Edits to a minibinder against an ASCH domain-containing protein

The target, an ASCH domain-containing protein, had this sequence: MTNPSVSRLWMRFRAANPHAPEDVPLSFHFCDTKDAADICADLVVAGRKQATASSLKELELAGLEVAQPGELFIVTDFGGKAMAVIETTRVDIRRFGEIDEDFARAEGEGDLTLEWWRDAHRAYYQRVLSGSGVAVDDDLMIACEYFRTVMTSDDGAFPLQ

The starting binder, 63 residues long, had this one: MISEEAREALEFLDRLLEKYKDDPEFVRDIRRFKADVEHFDRLSEEERAFILKELEEAIKERQ

The site combined a target helix, bearing Arg8, Met11, Arg12 and Ala15, with a loop running from Ser153 to Phe158 and a nearby strand carrying Lys81. The binder faced it with its second and third helices. All structures and binding outcomes here came from computational prediction, and none was measured.

1. The first mutant had lysine in place of Arg28, a second-helix residue that formed a salt bridge with target Asp154. Compared with the starting design, the modelled interface deteriorated sharply. The mutant could not be placed reliably on the target, suggesting that positive charge alone did not substitute for arginine's broad guanidinium group.

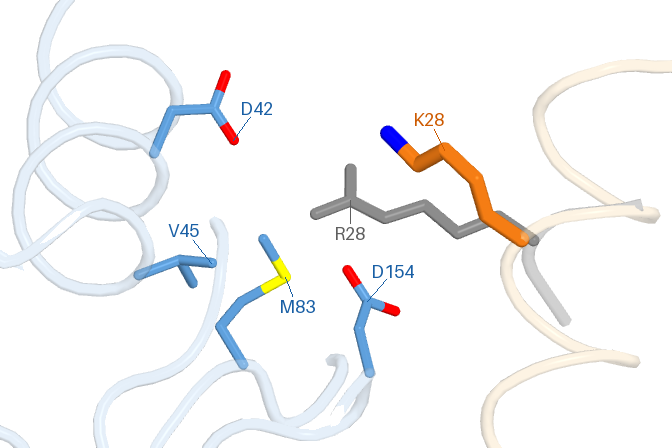
Lysine (orange) in place of Arg28 (gray), overlaid on the earlier pose, with target residues including Met83 and Asp154 in blue. These views use one predicted model apiece and draw its polar contacts as dashes; the discussion ignores those that don't recur across predictions.

2. Next came methionine in place of Arg32, which touched target Ser153 and paired with Asp154 but lay near the like charge of Lys81. The modelled interface improved, and this mutant became the current lead. Met32 kept the contact with target Ser153 and reached Ser5, Arg8 and Leu9. Better packing and less repulsion probably outweighed the salt bridges lost here and at binder Arg28.

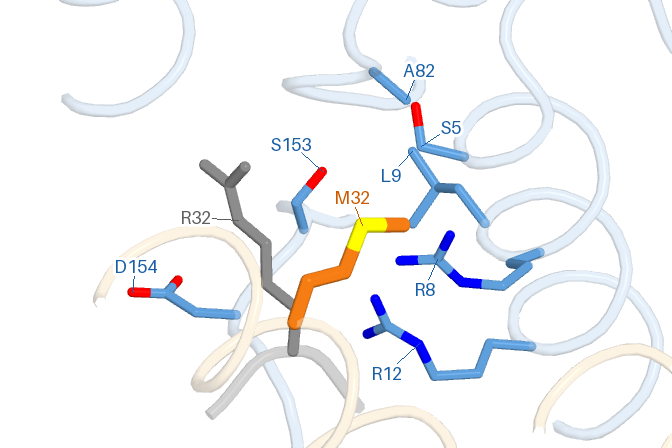
Methionine in place of Arg32, with target Ser5, Arg8, Leu9, Ser153 and Asp154.

3. Glutamate was tried in place of Asp36, which formed salt bridges from the second helix to target Arg8 and Arg12. A large deterioration of the modelled interface followed. Glu36 paired only with Arg8, perhaps because its extra methylene pushed the charge beyond the spot between the arginines.

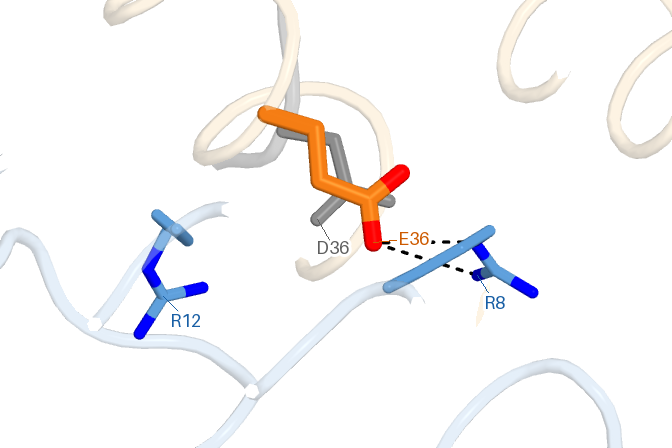
Glutamate in place of Asp36, with target Arg8 and Arg12.

4. This mutant carried leucine in place of Ile30, a second-helix residue without persistent target contact. The modelled interface was essentially unchanged, and the current lead stayed. Leucine likewise made no lasting contact.

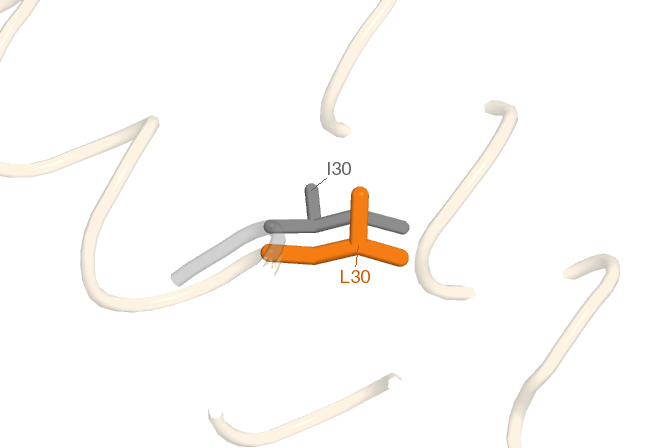
Leucine in place of Ile30, with no target residue near enough to show.

5. Glutamate went in place of Phe33, whose ring rested against target Arg8. The modelled interface deteriorated badly. No dependable binding arrangement emerged, so an opposite charge apparently could not replace aromatic packing against that arginine.

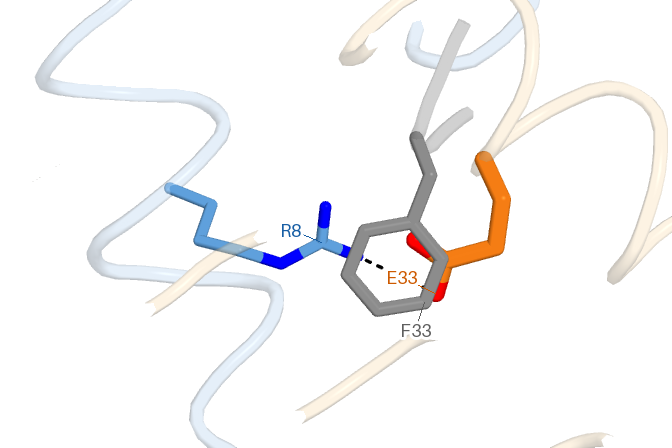
Glutamate in place of Phe33, with target Arg8.

6. Tyrosine in place of Phe33 added a hydroxyl to the same ring beside target Arg8. The modelled interface deteriorated. Tyr33 still leaned on the arginine and even hydrogen-bonded to it, so the contacts did not explain the setback.

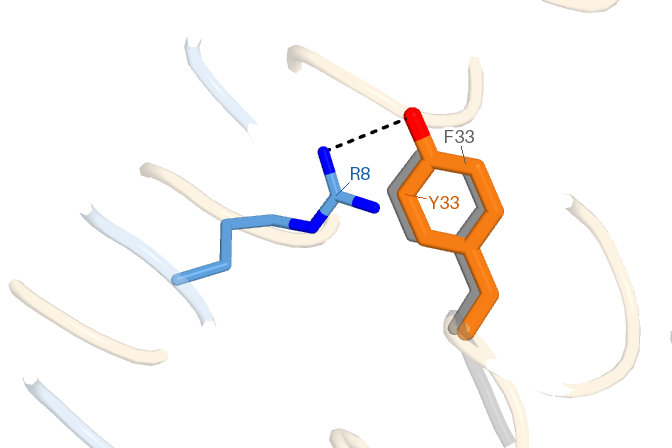
Tyrosine in place of Phe33, with target Arg8.

7. The next edit put histidine in place of Ala35, which sat against target Arg12 and Asp154. Here the modelled interface deteriorated severely. The binder's placement became uncertain, plausibly because the ring was too large for the space between the target's helix and loop.

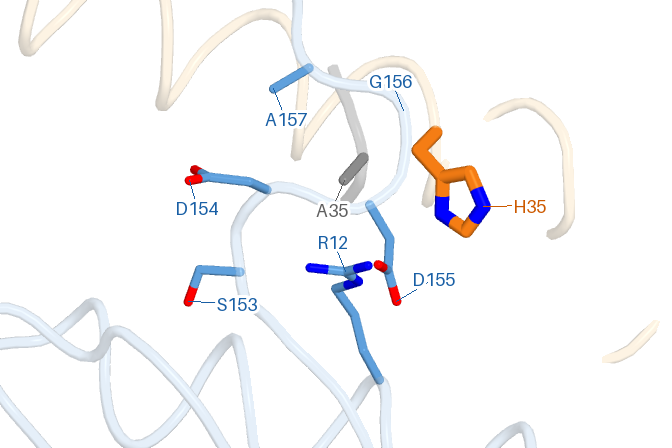
Histidine in place of Ala35, with target Arg12 and Ser153 through Ala157.

8. On the third helix, tyrosine went in place of Phe50, which lay across target Ser7, Arg8 and Met11. The modelled interface deteriorated greatly. Tyr50 lost touch with Ser7, and binder Asp36 no longer nestled against target Arg8. The hydroxyl may have been hard to accommodate in a closely packed patch.

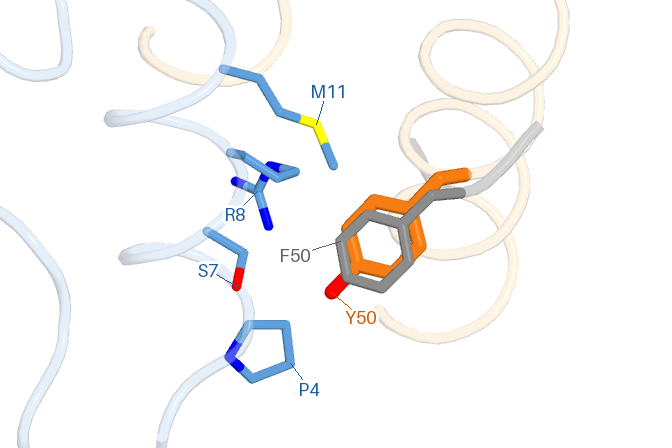
Tyrosine in place of Phe50, with target Pro4, Ser7, Arg8 and Met11.

9. Back on the second helix, tyrosine was tried in place of His39, which in the current lead touched only target Arg12. The edit improved the modelled interface and was carried forward with Met32. Tyr39 kept that contact and added target Ala15, Ala16, Gly156 and Ala157. Those small residues probably left room for a larger ring to span helix and loop.

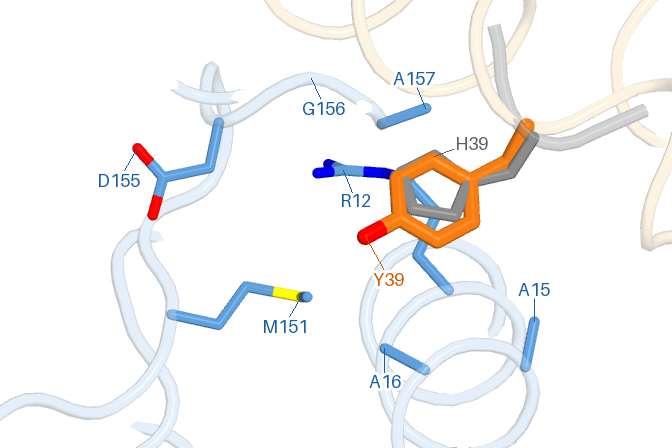
Tyrosine in place of His39, with target Arg12, Ala15, Ala16, Gly156 and Ala157.

10. The current lead then received leucine in place of Ile30, which still had no regular target contact. The modelled interface improved, and Leu30 was kept. Leucine itself did not engage the target, but binder Glu38 gained a hydrogen bond to the backbone of target Phe158. The benefit seemed indirect and may have depended on Tyr39, absent when this edit was first tried.

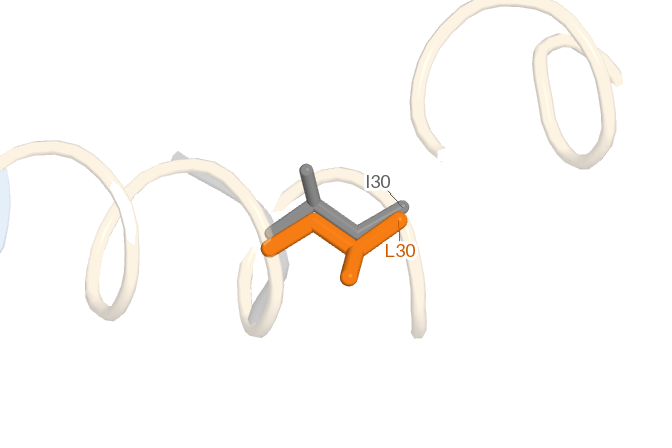
Leucine in place of Ile30, with no target residue within drawing distance.

11. Tryptophan was put in place of Glu38, which lay along target Gly156, Ala157 and Phe158 and hydrogen-bonded to the backbone of the latter two. The result was a steep deterioration of the modelled interface. Trp38 found no stable contact, and binder Ile2 and Met32 lost packing too. The bulky indole presumably could not replace a carboxylate accepting backbone hydrogen bonds.

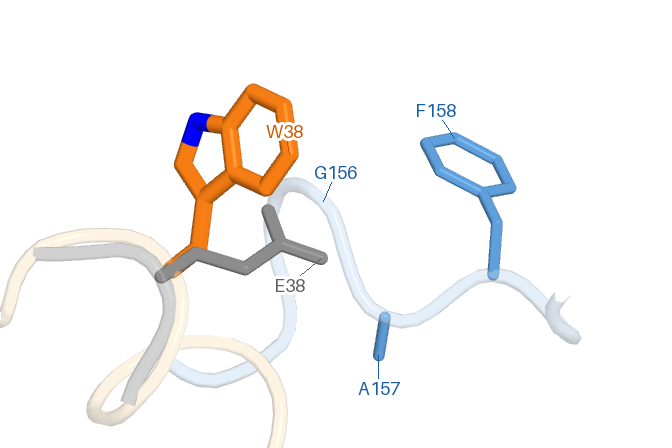
Tryptophan in place of Glu38, with target Gly156, Ala157 and Phe158.

12. Another mutant had valine in place of Ala35, next to target Arg12 and Asp154. Its modelled interface deteriorated sharply. Valine retained both neighbours, but binder Glu38 lost its contact with target Gly156 and its hydrogen bond to Ala157. As with histidine, extra bulk probably crowded the target loop.

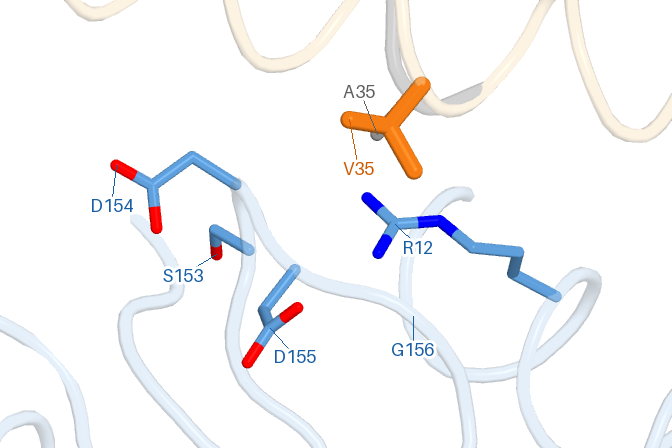
Valine in place of Ala35, with target Arg12 and Ser153 through Gly156.

13. Arginine returned in place of Met32, which touched target Ser5, Arg8, Leu9 and Ser153. The modelled interface deteriorated. Binder Arg32 and Arg28 both regained salt bridges to target Asp154, but position 32 no longer reached the target helix, again suggesting that packing mattered more here.

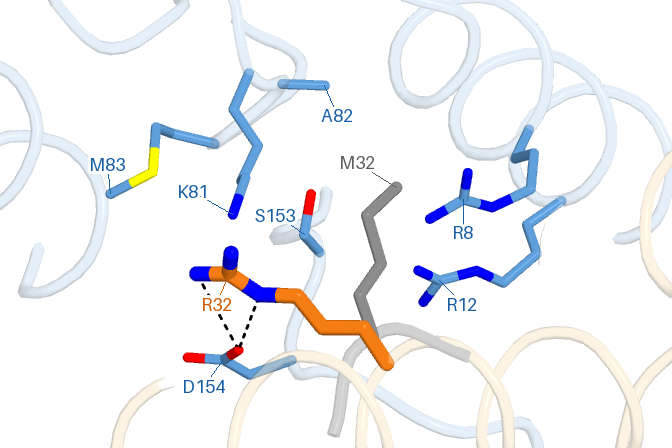
Arginine in place of Met32, with target Arg8, Lys81, Ser153 and Asp154.

14. Serine went in place of Tyr39, whose ring met target Arg12, Ala15, Ala16, Gly156 and Ala157. With this edit the modelled interface deteriorated. Ser39 touched only Arg12 and was apparently too short to connect helix and loop.

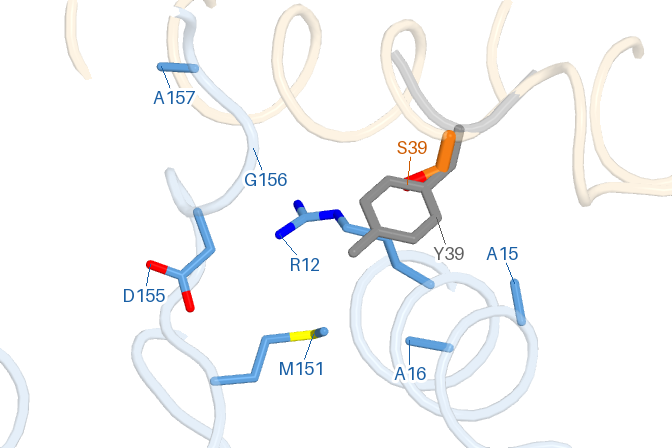
Serine in place of Tyr39, with target Arg12, Ala15, Ala16, Gly156 and Ala157.

15. Glutamate in place of Asp36, the partner of target Arg8 and Arg12, was now tried alongside binder Leu30 and Tyr39. The modelled interface deteriorated, though less steeply than before. The salt bridge to Arg12 disappeared again, supporting the idea that side-chain length mattered.

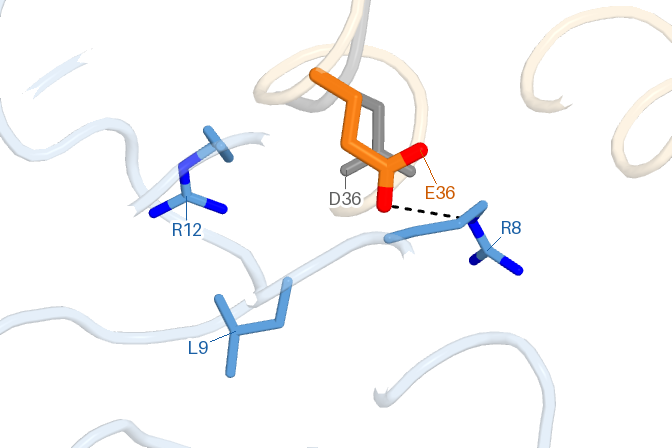
Glutamate in place of Asp36, with target Arg8, Leu9 and Arg12.

16. Histidine went in place of Leu43, which touched target Met11 from the loop between the binder's second and third helices. The modelled interface deteriorated severely. No trustworthy placement was found, possibly because a polar ring was a poor partner for the hydrophobic methionine.

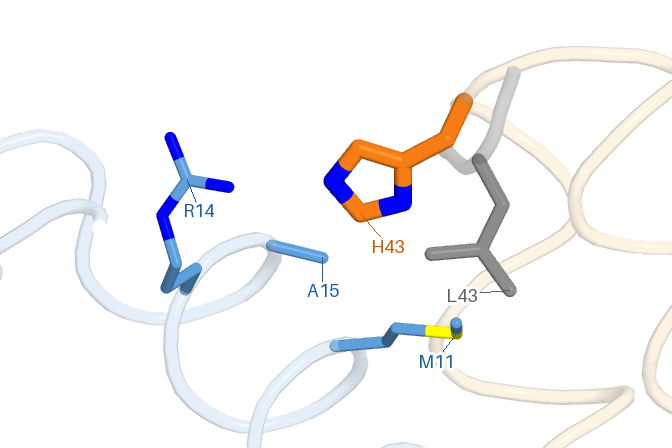
Histidine in place of Leu43, overlaid on the earlier pose, with target Met11, Arg14 and Ala15.

The best design overall was mutant 10, combining Leu30, Met32 and Tyr39. Its modelled interface was greatly improved over the start and was predicted with confidence. Its sequence was: MISEEAREALEFLDRLLEKYKDDPEFVRDLRMFKADVEYFDRLSEEERAFILKELEEAIKERQ

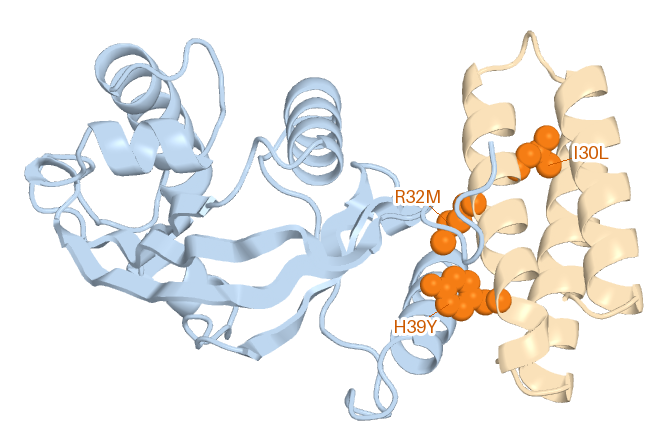
The final complex, with the target pale blue, the binder pale orange and the edited Leu30, Met32 and Tyr39 as orange spheres.

What, then, did this target want? Along the binder's second helix, the predictions favored flexible, nonpolar methionine at 32, a short aspartate at 36 pairing with target Arg8 and Arg12, glutamate at 38 holding the target loop's backbone, and tyrosine at 39 spanning helix and loop. They also favored arginine at 28, tiny alanine at 35, phenylalanines at 33 and 50 against target Arg8, and leucine at 43 against target Met11. Leucine at 30 helped only once Tyr39 was present.

The predictions argued against adding bulk at 35 or 38, lengthening the acid at 36, shrinking 39, or introducing polar groups at 33, 43 and 50. Close fit appeared to matter throughout, since neither a preserved charge nor an added salt bridge or hydrogen bond guaranteed a better modelled interface.